Side-chain choices in a nanobody against an ADP-ribosyltransferase exoenzyme

The target was an ADP-ribosyltransferase exoenzyme from Pseudomonadota, possibly one domain of the full protein.

Target sequence: MNHHQAFKAHLDTLPHGVDILRVCKSYKTAEDDYAFELNGRLKAGLPLERFFSDLPHLKKLIGATPTDTITLFRMTSEAEFSVPLLQALEGTFTYQAFMSTTSDINELGKFIPLSGAPLILEIECPPGMAFAPIDFISGIKEGEYLLGCGTKFRMTSDPQALSVEQAKEYASGRSDLRLIKLKVVENPPYIEPDSLLQISV

Starting nanobody, numbered sequentially rather than by an antibody scheme: EVQLVESGGGVVQPGGSLRLSCAASGFKFSDFAMSWVRQAPGKGPEWVSRISGSGGTTYYADSVKGRFTISRDNSKNTLYLQMNSLRPEDTALYYCARWSMIMGNFASSSQGTLVTVSS

This is the structural model for those sequences.
């Protein structure tokens, strides 16, 4: 049993595990723009509205941690990430929304760019830092790990152009992307460290 | 393995119509929003249209609104794009994409289907 399926089995044992799994599916799928709207409200500090009863379950979903540092990846844009980049000049920053990532570098090459300069985040997640391996939803295996809203990061590099080798590996040969290295440095305050399932990735 | 396979492209005169299809496999099709994206020669990708997983909500780029209709048949795992009143500027490689939370965007690995609009 891979660790994504083992994590699902763990969630099944929790109080309200059914609700946790329901909101996980709602978040992972694009039905009614669930994740986009939720994350927009979190970033803007707006009322949660239809998400009020769901957010506690999504927070409970963030219930695992790796036994060894794992590297996670996300494709985004400089426009979307502009506020975190400004905050990172002060050392660390807190990302108010949930952040979907992949451990599978080959998933990055499937990106269809929107407007704005494309940006790759390379994120180290050390032991003790919380995530959720959620590849068990909807029949898709993408190496997906969800980071909780309110996770704190340190930027460990300035934005840098991809090397030829990085472009081949990360971006299917595209050279117009830049990369930023991040490290998860602190869990959100709602994370109970002793409750995290240890996962050997 | 996720697979998206487009068909229905071809050569058509201005004012003509085409219907594109996208056959999906390797994932629970009805769970995901789907999109059509096009790429004209020498240009970057352009988003064309999006449809919710259930099919109940649709969105269109201004450049195609009123001329193109996106639809889906979840029982056949198939996405469609009906293109009417075609113009030379609609000439492009058309491909379908599924929503990906990892990318915060739509993702595709398909080859697409070529639409050429010329007199």
């Amino acid at each position: 049993m891979n660790h994504h399926q083992a994590f699902k089995a763990h969630l099944d044992t929790l109080p309200h595990g059914v609700d946790i799994l329901r909101v996980c599916k709602s978040y992972k799928t694009a039905e009614d723009d669930y994740a986009f709207e939720l994350n927009g409200r979190l970033k803007a500090g707006l009322p949660l509205e239809r998400f009020f009863s769901d957010l506690p379950h999504l927070k409970k979903l963030i219930g695992a941690t790796p036994t060894d540092t794992i590297t996670l990846f996300r494709m985004t844009s400089e426009a979307e990430f502009s506020v975190p980049l400004l905050q990172a000049l002060e050392g660390t920053f807190t990302y108010q929304a949930f952040m979907s990532t992949t451990s599978d570098i080959n998933e990055l090459g499937k990106f269809i760019p929107l407007s704005g300069a494309p940006l790759i985040l390379e994120i180290e997640c050390p032991p003790g830092m919380a995530f959720a391996p959620i590849d068990f939803i909807s029949g898709i295996k993408e190496g997906e790990y969800l980071l909780g809203c309110g996770t704190k990061f340190r930027m460990t590099s300035d934005p840098q152009a991809l090397s030829v080798e990085q472009a081949k590996e990360y971006a299917s040969g595209r050279s117009d992307l830049r990369l930023i290295k991040l490290k998860v440095v602190e869990n959100p305050p709602y994370i109970e460290p002793d409750s995290l399932l240890q996962i050997s990735v | 393995e996720v697979q998206l396979v487009e068909s229905g492209g071809g050569v058509v005169q201005p004012g003509g119509s085409l219907r594109l299809s996208c056959a999906a496999s390797g994932f629970k099709f009805s769970d995901f929003a789907m999109s059509w994206v096009r790429q004209a020669p020498g240009k970057g990708p352009e988003w064309v249209s999006r449809i919710s997983g259930s099919g109940g909500t649709t969105y269109y780029a201004d450049s195609v609104k009123g001329r193109f209709t996106i639809s889906r048949d979840n029982s056949k795992n198939t996405l469609y794009l009906q293109m009417n009143s075609l113009r030379p500027e609609d000439t492009a490689l058309y491909y379908c994409a599924r929503w990906s939370m990892i990318m915060g965007n739509f993702a595709s690995s398909s080859q697409g289907t070529l639409v050429t609009v010329s007199s």

All structures and binding effects described here were predicted by computation, and none was measured.

The first mutant carried K28Y in the binder. Predicted affinity rose, and it became the running best. The original lysine had placed its positive charge near target K25. Tyrosine removed that pairing, kept the backbone hydrogen bond and packing with target S138, and also lay against target G139. Relief of charge repulsion and broader contact with this loop were both plausible reasons for the gain.

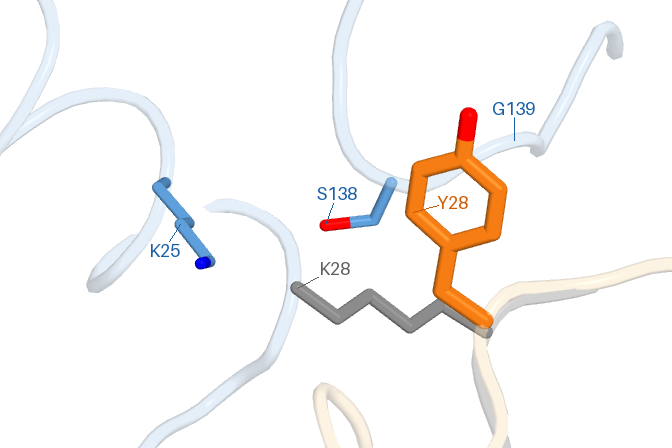
Binder mutation K28Y is shown with target K25, S138 and G139, with the old side chain gray, the new one orange and target residues blue. Dashes in these pictures mark polar contacts in a single prediction; only those that persist from model to model count as bonds in the text.

Next came R98A, M101G and N105L together. Predicted affinity fell sharply, and the running best stood. Binder R98 had formed a salt bridge with target E142, M101 had rested against target Y27, K28 and A35, and N105 had hydrogen-bonded to the backbone of target I112. The mutant could not be placed reliably on the target, so its contacts were unknown. Removing several anchoring side chains at once was the likely cause.

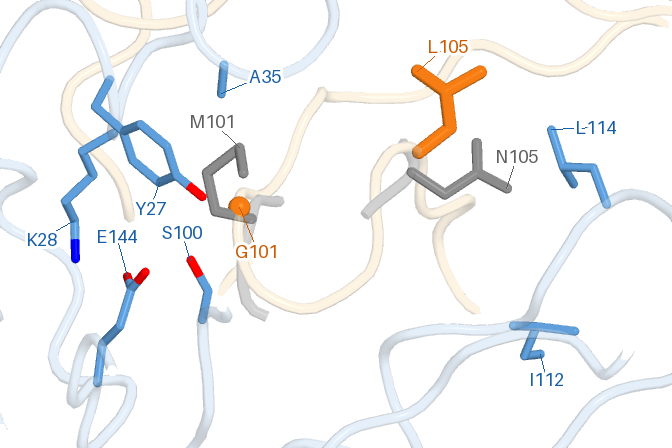
Binder M101G and N105L are shown with target Y27, K28, A35, I112 and L114.

With Y59R, N105I and S108M, predicted affinity was lower than for the running best. Binder R59 turned a hydrogen bond to target D33 into a salt bridge. However, I105 lay against target F111 and P113 without asparagine's hydrogen bond, and M108 lost the backbone hydrogen bond to target K110. A looser hold on this stretch of the target may have outweighed the new charge pair.

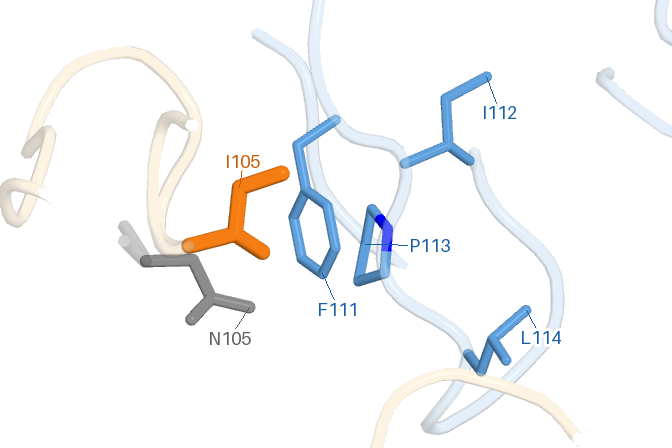
Binder N105I is shown with target F111, I112, P113 and L114.

The pair Y28T and N105D lowered predicted affinity and was not kept. Binder T28 retained the backbone hydrogen bond to target S138 but, being smaller than tyrosine, no longer reached target G139. Binder D105 still touched target L114 but lost the hydrogen bond to the backbone of target I112, perhaps because aspartate lacks asparagine's amide donor. Either loss could have mattered.

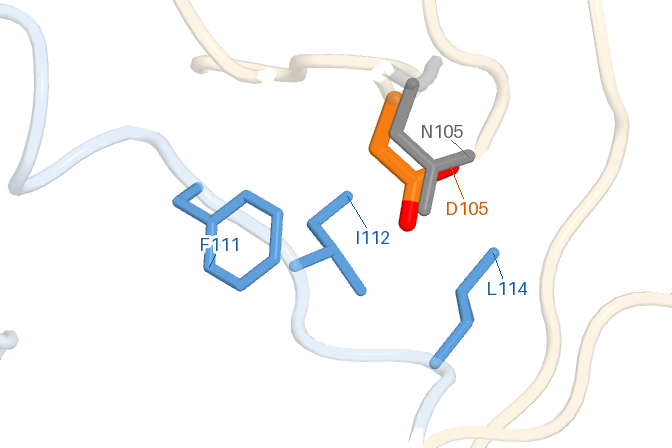
Binder N105D is shown with target F111, I112 and L114.

M101D with A107V left predicted affinity about unchanged, so the running best stayed. Binder D101 gave up methionine's packing against target Y27 and A35 for a salt bridge with target K28 and a hydrogen bond to target S100. It also sat near the negative charges of target E142 and E144, so gains and penalties may have cancelled. At binder position 107, contact shifted from target K110 to F111.

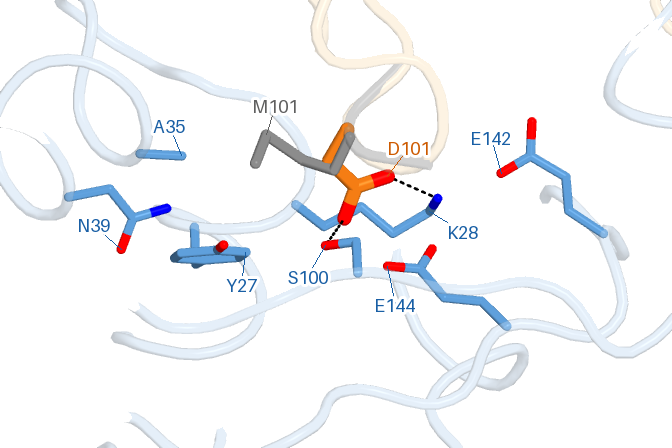
Binder M101D is shown with target K28, S100, E142 and E144.

The next mutant combined M101S and M103F. Its predicted affinity was higher, and both mutations joined K28Y in the running best. Binder S101 packed less widely than methionine, but kept the backbone hydrogen bond to target R74 and added a hydrogen bond to target E144. Binder F103 met the same target residues as its predecessor: M75, L108, K110 and F111. A rigid ring may have filled this largely nonpolar site better, although the two mutations were not tested separately.

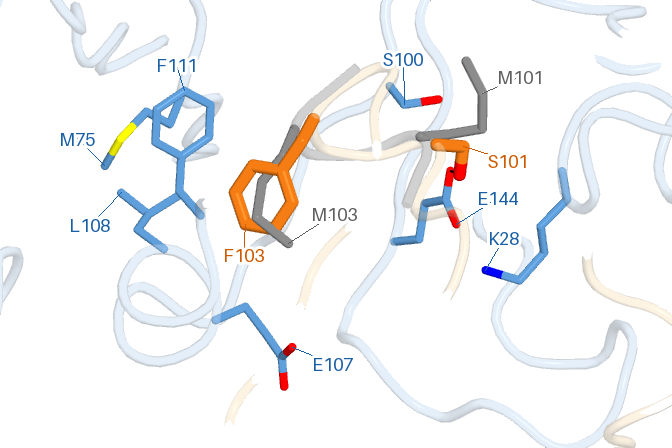
Binder M101S and M103F are shown with target K28, M75, L108, F111 and E144.

When F27Y, S100H and F103V were introduced, predicted affinity fell. Binder position 27 still contacted target I140, and position 100 still only grazed target E142. The clearest change was at binder position 103, where the short valine made only glancing contacts in the site phenylalanine had occupied. This suggested a need for a large hydrophobic side chain there, though binder P45 also lost contact with target I112 and P113.

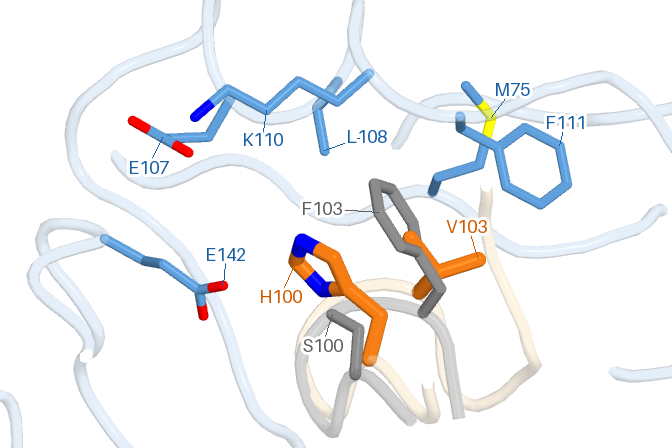
Binder F103V and S100H are shown with target M75, L108, F111 and E142.

F27Y, Y28H and A33T together raised predicted affinity and were carried forward. Binder Y27 kept the contact with target I140, and H28 reproduced tyrosine's contacts with target S138 and G139. Whereas binder A33 had scarcely reached target T29, T33 formed a hydrogen bond to the backbone of target A30. That bond offered a possible explanation, but the gain belonged to the three mutations as a set.

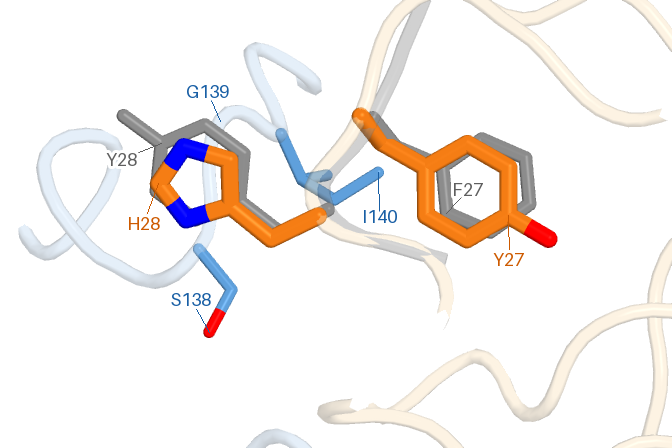
Binder Y28H and F27Y are shown with target S138, G139 and I140.

A mutant with H28Y and W99L had lower predicted affinity than this new running best. The contacts at binder position 28 did not change. Binder W99 had hydrogen-bonded to the backbone of target K28 and covered target T29, A30 and F36. Leucine, smaller and without a side-chain donor, kept only the last two contacts, which may have left this part of the interface underfilled.

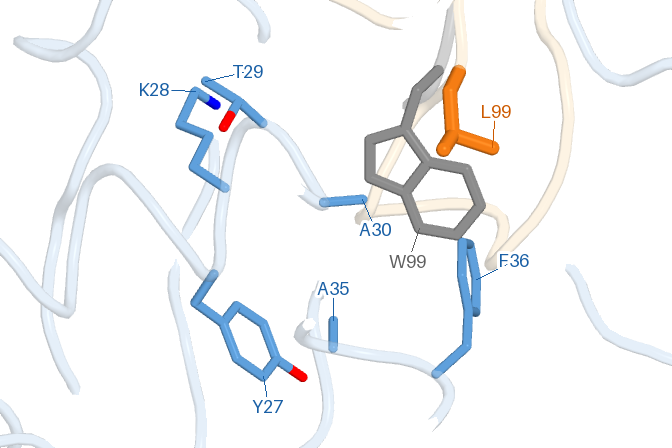
Binder W99L is shown with target K28, T29, A30 and F36.

Y27F was then paired with S101M, and predicted affinity fell steeply. Either ring at binder position 27 rested on target I140. Binder M101 regained packing against target Y27, K28 and A35 but sacrificed serine's hydrogen bond to target E144, while binder W99 lost contact with target T29. These modest changes did not readily explain so large a fall.

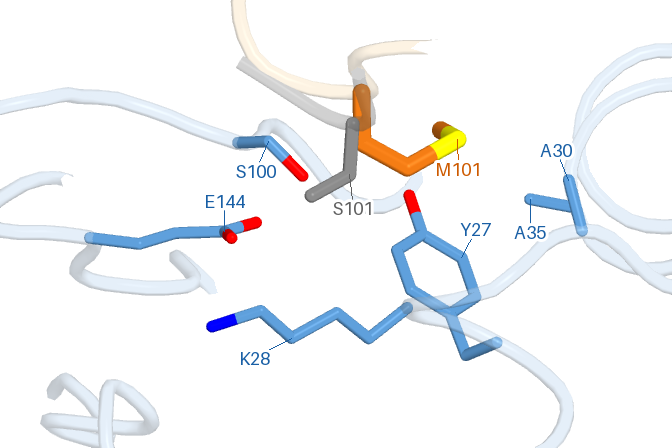
Binder S101M is shown with target Y27, K28, A35 and E144.

For H28Y with S101M, predicted affinity was lower, and the running best again stood. Binder Y28 made the same contacts as histidine. Binder M101 once more traded the hydrogen bond to target E144 for packing, and binder W99 again parted from target T29. The repetition hinted that methionine at 101 and tryptophan at 99 fitted together imperfectly.

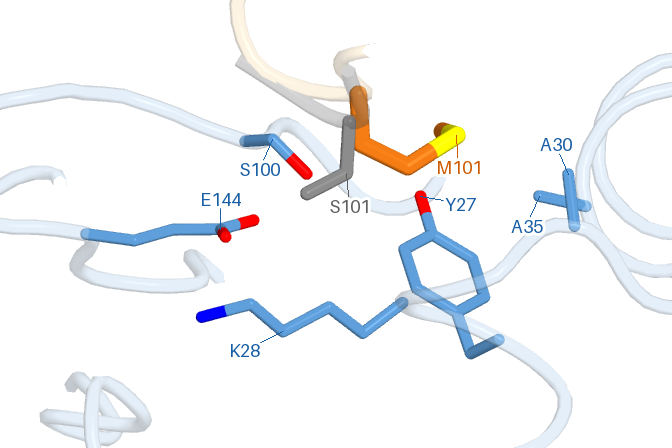
Binder S101M is shown among target Y27, K28, A30, A35 and E144.

The combination of H28D, G53Y and R98K lowered predicted affinity. Binder Y53 gained packing and a hydrogen bond with target E31, where glycine had made no consistent contact, and K98 preserved the salt bridge with target E142. Binder D28 lost contact with target G139, as threonine had earlier. This fitted a preference for a ring at position 28, although the other two mutations could also have carried a cost.

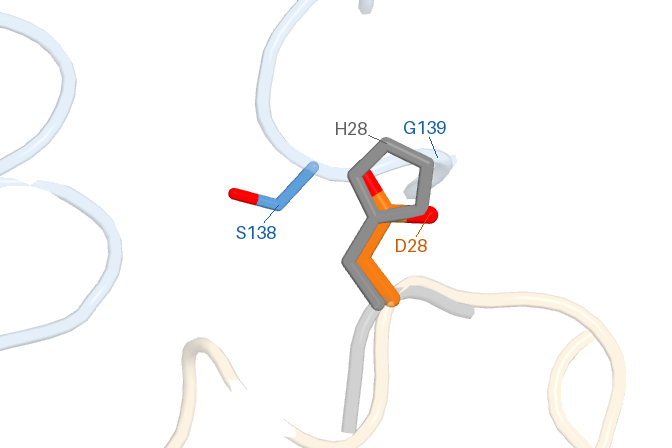
Binder H28D is shown with target S138 and G139.

W99L and S101M were next made together. Predicted affinity rose, and this mutant became the running best. Binder L99 kept only target F36 from tryptophan's contacts. Binder M101 lost serine's bond to target E144 and kept the backbone bond to target R74, but now lay against target A30, A35 and F36, rather than Y27, K28 and A35 as earlier methionines had.

Each mutation had previously appeared in a mutant with lower predicted affinity. One reading was that leucine made room which methionine could fill and serine could not. Those earlier mutants had also altered binder position 27 or 28, however, so this coupling remained an inference.

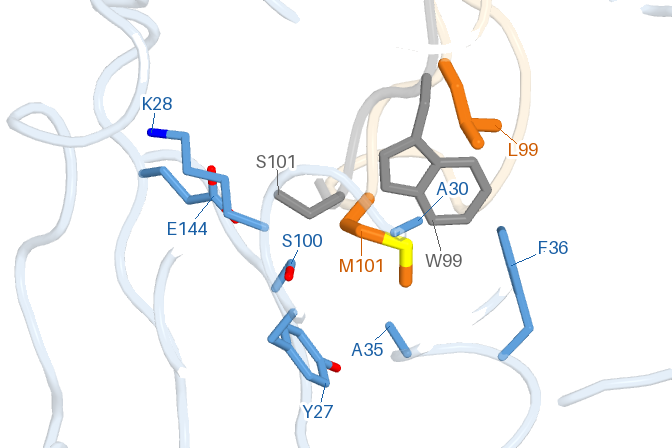
Binder S101M and W99L are shown with target K28, A30, A35, F36 and E144.

The single mutation R98F gave lower predicted affinity and was not kept. Binder F98 still leaned on target I140, but its uncharged ring could not replace arginine's salt bridge with target E142. Nearby, contact with target A30 passed from binder M101 to L99. With only one residue changed, this was the clearest evidence that position 98 benefited from a positive charge.

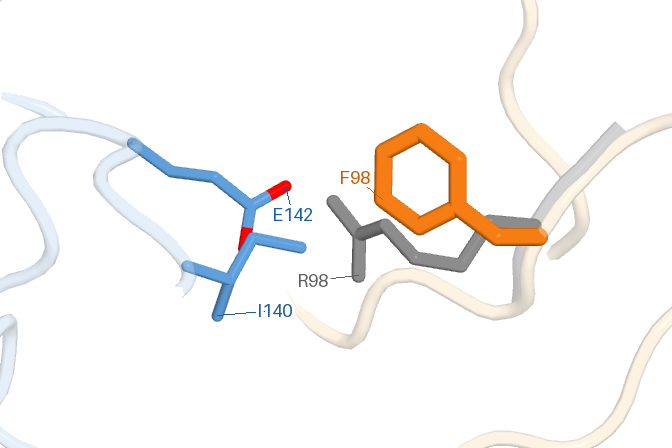
Binder R98F is shown with target I140 and E142.

With S100R and M101L, predicted affinity was much lower. Binder R100 formed salt bridges with target E107 and E142, where serine had made little contact. The branched L101 left target A30 and reached target Y27 and K28. Meanwhile, binder I102 lost contact with target E142, and binder F103 and A107 lost target K110. Disturbed packing along the binder loop may have cost more than the salt bridges supplied.

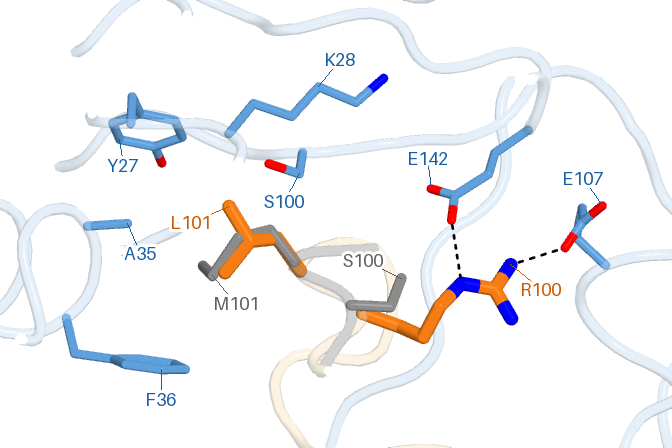
Binder M101L and S100R are shown with target Y27, K28, F36, E107 and E142.

G104W with N105V produced a large fall in predicted affinity. Both original binder residues had touched the target only lightly. Binder W104 gained packing against target L114 and V105 brushed target I112, while binder V2, P45 and M101 lost contact with target I140, P113 and A30, respectively. Glycine permits backbone shapes that other residues resist, so replacing it may have strained the loop, though valine's share was unresolved.

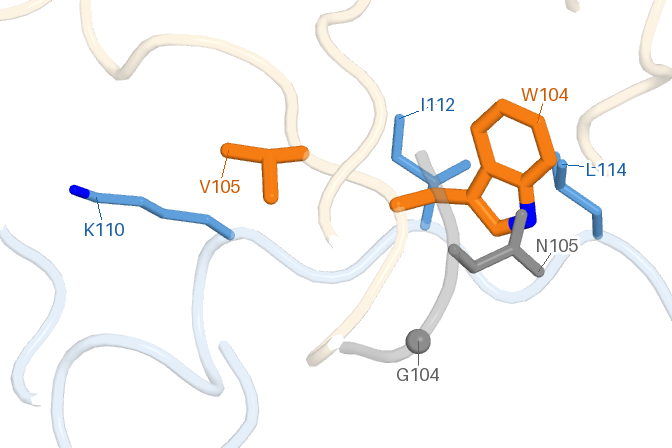
Binder G104W and N105V are shown with target K110, I112 and L114, with the old binder laid onto the new pose.

The best design overall was therefore the running best established by W99L and S101M. It differed from the start by F27Y, K28H, A33T, W99L and M103F, with position 101 back at methionine. Its predicted affinity was far higher than that of the starting nanobody, and its interface was modelled with confidence.

Final sequence: EVQLVESGGGVVQPGGSLRLSCAASGYHFSDFTMSWVRQAPGKGPEWVSRISGSGGTTYYADSVKGRFTISRDNSKNTLYLQMNSLRPEDTALYYCARLSMIFGNFASSSQGTLVTVSS

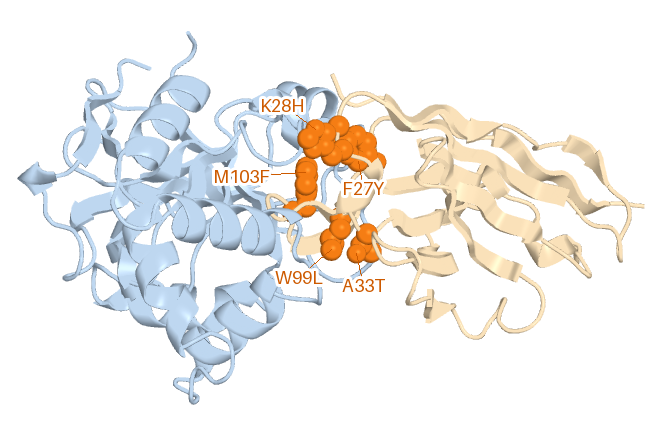
The whole final complex is shown with the target pale blue, the binder pale orange and the side chains that differ from the start as orange spheres.

Taken together, the predictions favored aromatic residues at binder positions 27, 28 and 32 against the target loop from S138 to I140, with tyrosine at 27 and histidine at 28 in the best combination. They retained two salt bridges, binder D31 with target K25 and binder R98 with target E142. Threonine was favored at binder position 33, although it was never tested alone and its hydrogen bond was not among the final contacts.

In the binder's long loop, the predictions favored L99 paired with M101 against target A30, A35 and F36, and a large hydrophobic residue such as F103 against target M75, L108 and F111. Binder I102 covered target T101, T102, E142 and E144. Binder V37, P45 and Y95 gathered around target I112, and binder S108 held the backbone of target K110. The predictions argued against lysine at binder position 28 and loss of the positive charge at 98. Less certainly, because the mutations came in groups, they disfavored a small side chain at 103, bulky ones at 100 and 104, and new salt bridges gained at the expense of existing packing.